Client: The target is lactoylglutathione lyase from Actinomycetes.

Target sequence: MRMLHLGLRVTDLERSLAFYTALGYIEIGGVPDTDFGSLTMLRLPDDPFVSLELVHDPARPVEDTGAVNHLVVQVDDLDAAIADLAVKGVVAEPPADLGSGLRTSWLTDPDGYRIELVQWPPGHPAGMTEADFV

Starting binder sequence: RRDTYTREELEEALREEIEADAADPDADADDDDDAEGSNEILKRAVVIVYRNPERPAEFLERYAEIVERHENPRLRRVARRLRRLLERLERQ

Consultant: Every structure and every effect on binding here comes from computation, not from experiment.

Client: The binder's I48, in helix 3, rests against the target's V91 and E93. What does I48D do?

Consultant: It is predicted to be very harmful. The variant has no reliable placement on the target. Aspartate probably fails because it puts a charge beside nonpolar V91 and close to the like charge of E93.

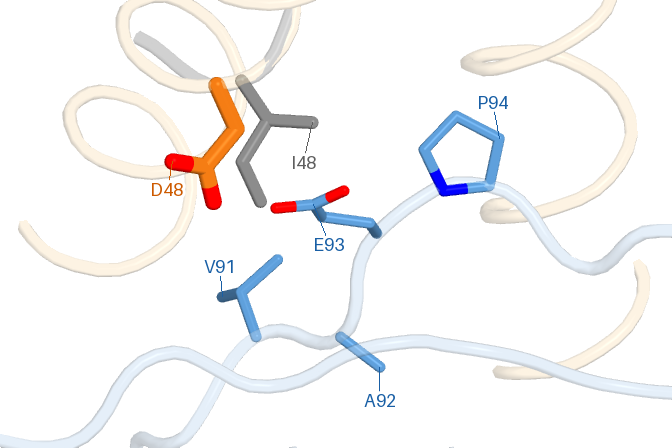
I48D laid onto the earlier design's pose, with the old side chain gray, the new one orange, and target residues V91, A92, E93 and P94 blue. Throughout, dashed lines are the polar contacts of just the one model drawn; the discussion ignores those that don't recur across predictions.

Client: And I48Y, at that same contact with the target's V91 and E93?

Consultant: This variant is predicted to bind much more weakly than the start. Its pose is also uncertain. Taken with aspartate, that suggests a need for a compact, nonpolar side chain, and I48 stays.

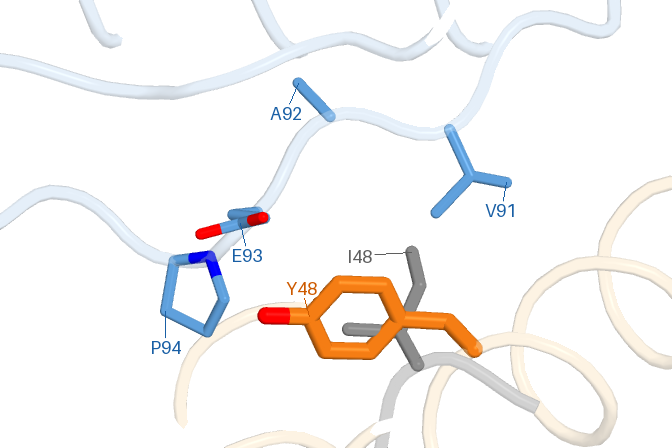
I48Y beside target residues V91, A92, E93 and P94.

Client: In helix 5, the binder's L75 lies against the target's A83, A86 and V87. How does L75R fare?

Consultant: The prediction is much weaker binding. No dependable pose emerges, but a long, charged side chain is presumably a poor match for this nonpolar face of the target's helix.

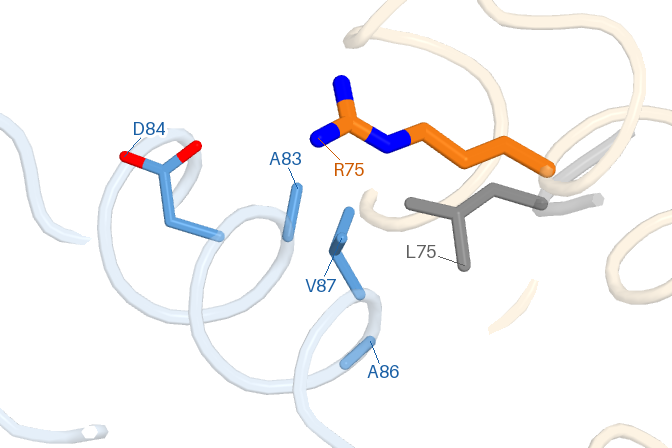
L75R laid onto the earlier pose, near target residues A83, D84, A86 and V87.

Client: The binder's R62, in helix 4, touches the target's P95 and sits near its positively charged R103. What about R62Q?

Consultant: It is predicted to be harmless but no help, so the start remains the running best. Glutamine only grazes the target's P94 and P95. Any relief from charge repulsion may be offset by poorer packing.

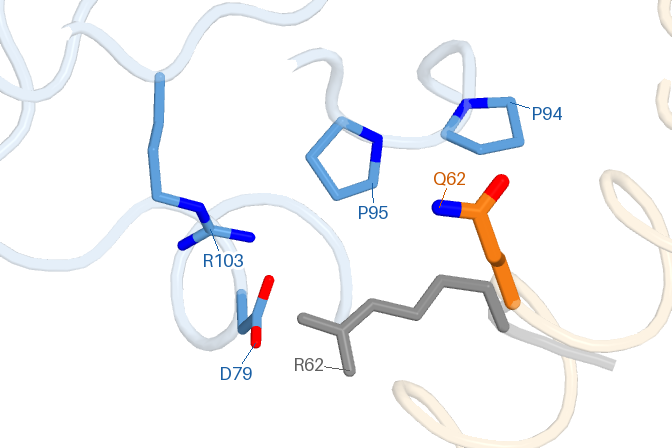
R62Q with target residues D79, P94, P95 and R103.

Client: What if L75Y replaces the binder leucine that covers the target's A83, A86 and V87?

Consultant: That substitution is predicted to be very harmful. The binder cannot be placed with confidence. Tyrosine is uncharged, so its bulk or shape may be the problem.

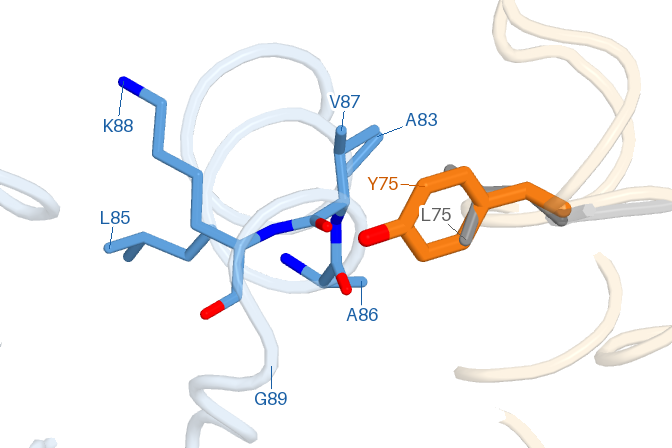
L75Y laid onto the earlier pose, near target residues A83, A86 and V87.

Client: The binder's I41, in helix 3, leans on the target's V91. How does I41F compare?

Consultant: It is predicted to bind more weakly, so I41 stays. There is no trustworthy pose to read contacts from, though the rigid ring may fit beside V91 less well than branched isoleucine.

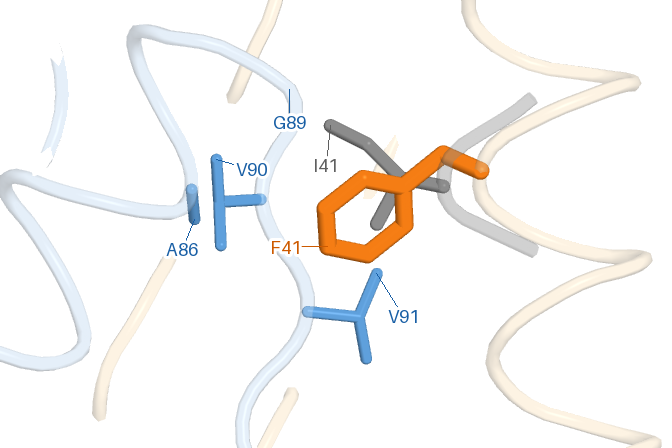
I41F with target residues A86, G89, V90 and V91.

Client: The binder's G37, also in helix 3, has no steady contact with the target. What does G37L do?

Consultant: It is predicted to be helpful, and this variant becomes the running best. Leucine reaches the target's V87, while the binder's I41 gains contact with the target's A86. The likely benefit is a wider nonpolar patch, and leucine also generally favors a helix more than glycine does.

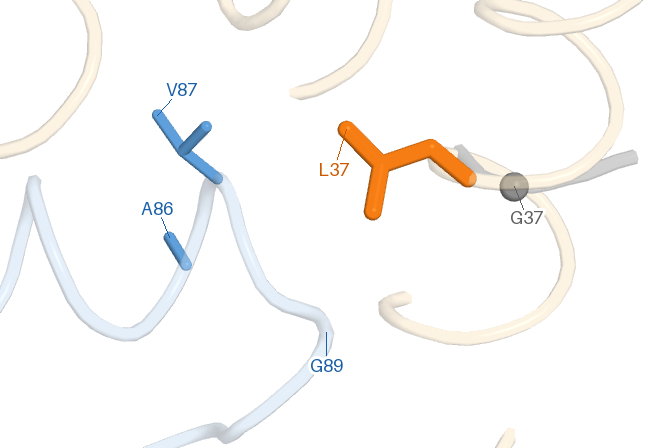
G37L near target residues A86, V87 and G89.

Client: With L37 in place, the binder's loop residue N72 just brushes the target's V87. What happens with N72D?

Consultant: Tighter binding is predicted, so N72D joins G37L in the running best. Aspartate settles against V87, and the binder's H70 gains packing against the target's D84 and V87. A carboxylate has no special attraction to valine, so it may work by shaping the loop or steadying the start of helix 5.

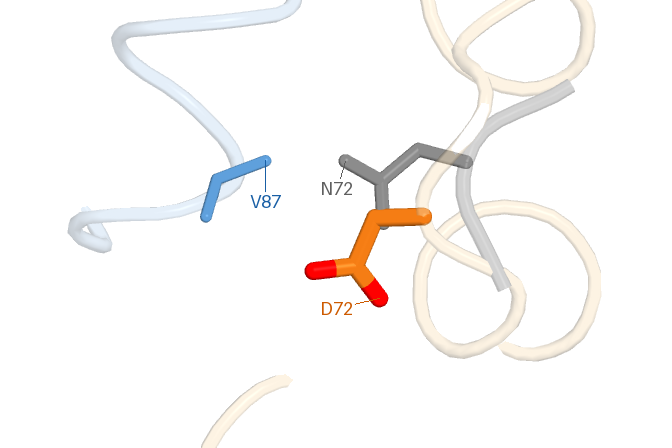
N72D beside target residue V87.

Client: The binder's I66, in helix 4, contacts the target's D79, I82 and P95. What is the effect of I66A?

Consultant: The variant is predicted to bind far more weakly than the running best. Alanine scarcely reaches P95. The binder's Y63 trades the target's I82 for A92, and the binder's H70 loses its packing against the target's D84 and V87. Isoleucine seems to fill space and help seat its neighbors.

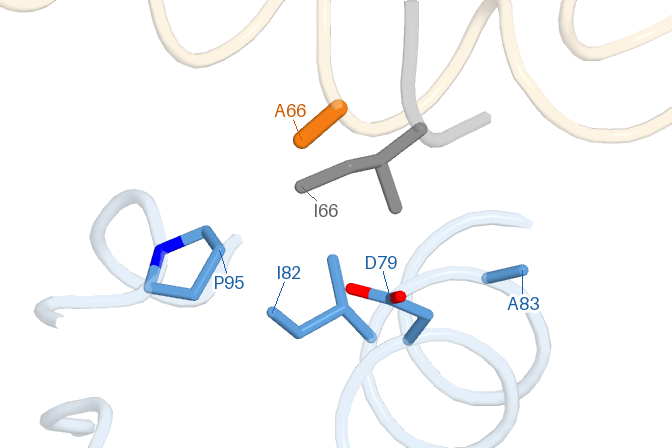
I66A with target residues D79, I82, A83 and P95.

Client: Next door, the binder's V67 lightly touches the target's A83 and A86. How about V67F?

Consultant: It is predicted to be harmful. The ring does press against both alanines, and the binder's Y63 gains a hydrogen bond to the target's A92 backbone and contacts with its E93 and P94. However, the binder's Y63 and I66 both leave the target's I82, and the binder's H70 loses packing against the target's D84. The extra bulk may shift the binder away from more valuable contacts.

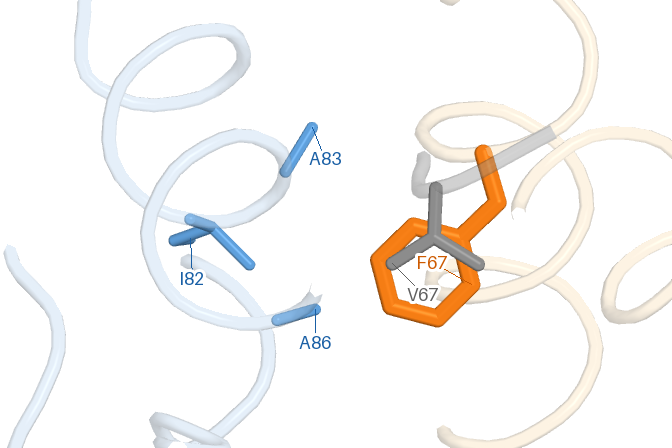
V67F with target residues I82, A83 and A86.

Client: In the running best, the binder's R62 lies along the target's P94 and P95. What does R62Y give?

Consultant: This variant is predicted to bind more tightly and becomes the running best, with L37 and D72 retained. Tyrosine hydrogen-bonds to the target's D79 and rests against D79 and P95. Elsewhere, the binder's N52 gains the target's P94, while binder residues I66 and L75 lose target residues P95 and A83, respectively. Since glutamine makes little difference, the ring and its hydroxyl are a likelier explanation than charge removal alone.

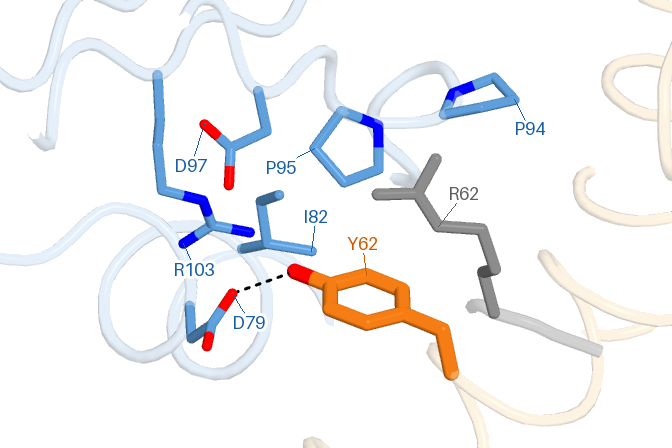
R62Y with target residues D79, I82, P94, P95 and R103.

Client: The binder's A45, in helix 3, only skims the target's V91. And A45I?

Consultant: It is predicted to be harmless, with binding about unchanged, and is not carried forward. Isoleucine meets V91 more fully. The binder's F59 adds the target's E93 and P95, and the binder's Y62 adds the target's I82. These contacts do not explain the lack of benefit.

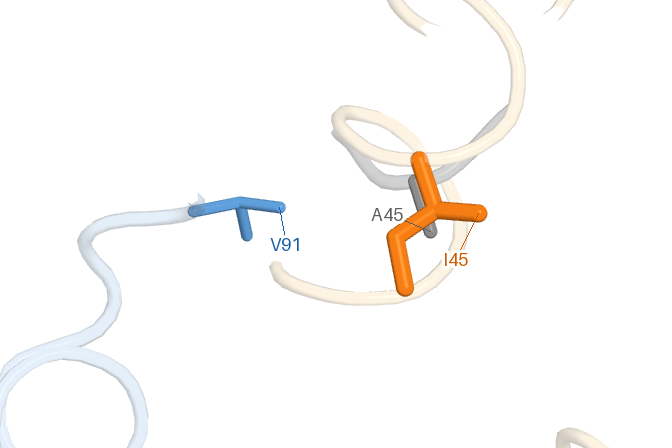
A45I beside target residue V91.

Client: The binder's D72 sits against the target's V87. What follows from D72G?

Consultant: Binding is predicted to be much weaker, so D72 stays. The variant has no well-defined pose. Glycine removes the side chain and probably loosens the loop, consistent with a structural role for aspartate.

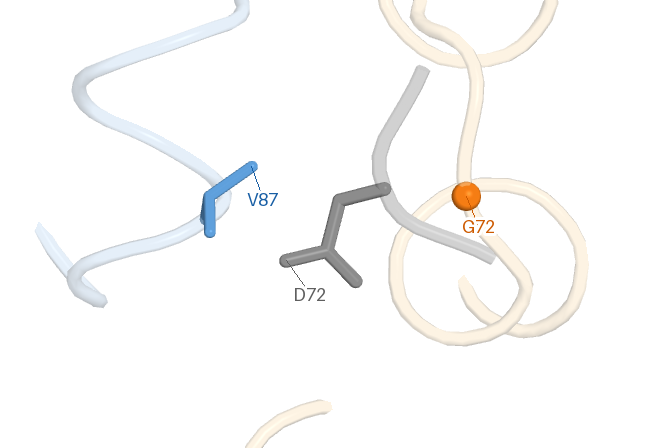
D72G beside target residue V87.

Client: In helix 4, the binder's Y63 spans the target's I82 and V91. How does Y63F do?

Consultant: Removing the hydroxyl is predicted to be harmful. Phenylalanine keeps both contacts and adds the target's A86, and the binder's R69 gains a salt bridge to the target's D79. The contacts leave this result unexplained.

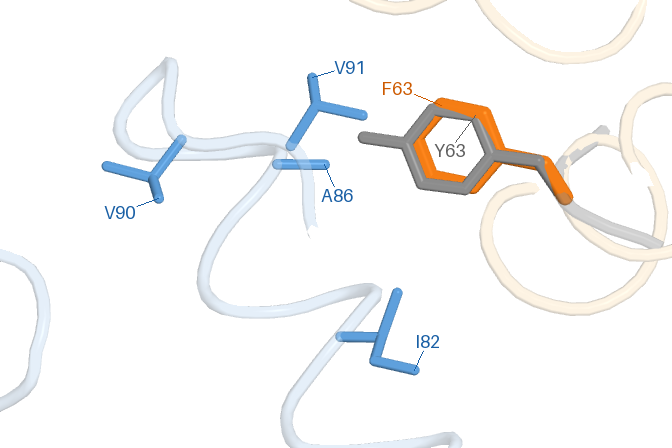
Y63F with target residues I82, A86, V90 and V91.

Client: The binder's L75 now touches the target's A86 and V87. What about L75F?

Consultant: It is predicted to bind much more weakly. The ring keeps both contacts, but the binder's H70 loses its hydrogen bond and packing with the target's D84, and the binder's D72 comes off the target's V87. A larger side chain appears to displace the neighboring loop, which could also apply to arginine and tyrosine here.

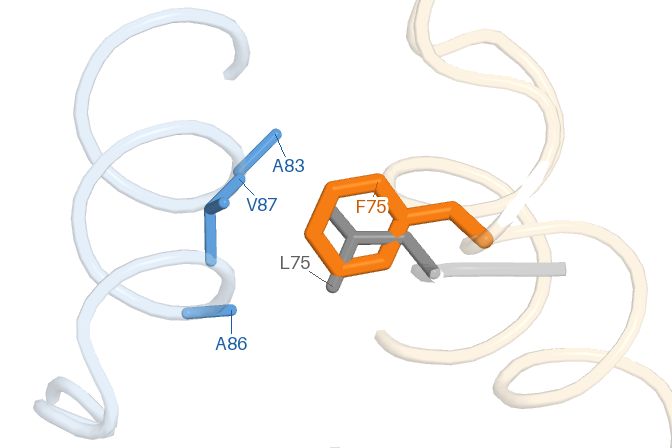
L75F with target residues A83, A86 and V87.

Client: With Y62 present, the binder's I66 contacts the target's D79 and I82. What does I66A do in this setting?

Consultant: Again it is predicted to be very harmful. Alanine makes only glancing contact with the target's D79 and A83. The binder's Y62 picks up the target's I82, but apparently cannot make up for the missing isoleucine.

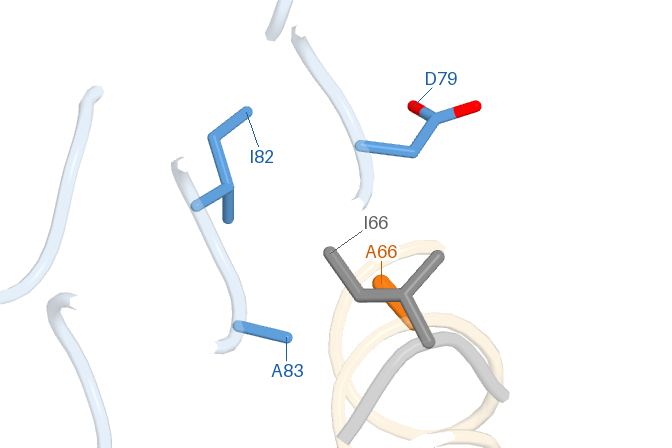
I66A with target residues D79, I82 and A83.

Client: Which design is best overall?

Consultant: The one carrying G37L, R62Y and N72D. It is predicted to bind much more tightly than the start, and its interface is modelled with confidence.

Final binder sequence: RRDTYTREELEEALREEIEADAADPDADADDDDDAELSNEILKRAVVIVYRNPERPAEFLEYYAEIVERHEDPRLRRVARRLRRLLERLERQ

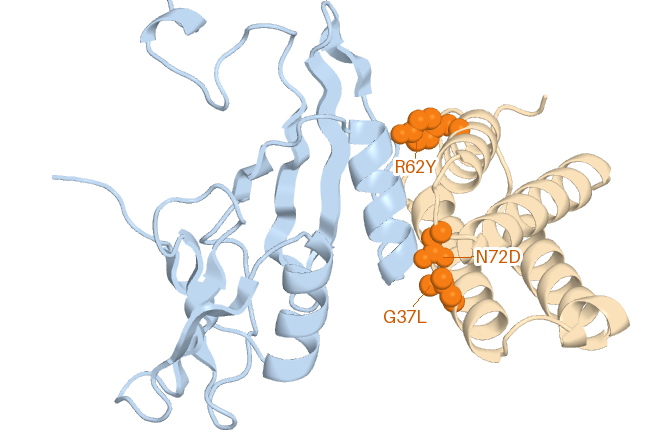
The whole final complex, with the target pale blue, the binder pale orange, and the side chains changed by G37L, R62Y and N72D as orange spheres.

Client: What does this target want from a binder?

Consultant: The predictions favor well-fitted nonpolar side chains over the target's helix, at I82, A83, A86 and V87, and the following loop, at V91, P94 and P95. On the binder, that means isoleucine at 41, 48 and 66 and leucine at 37 and 75. They also favor tyrosine at binder position 62, where it hydrogen-bonds to the target's D79, tyrosine over phenylalanine at 63, and aspartate in the loop at 72. The binder's R44 and H70 hydrogen-bond to the target's G89 backbone and D84, respectively, and the binder's F59 covers the target's P94, though no variant tests those three positions.

On the binder, the predictions argue against aspartate at 48, arginine at 75, the aromatic replacements tried at 41, 48, 67 and 75, and shrinking 66 to alanine or 72 to glycine. Added contact alone is not enough: a larger side chain has to fit without unseating the important contacts around it.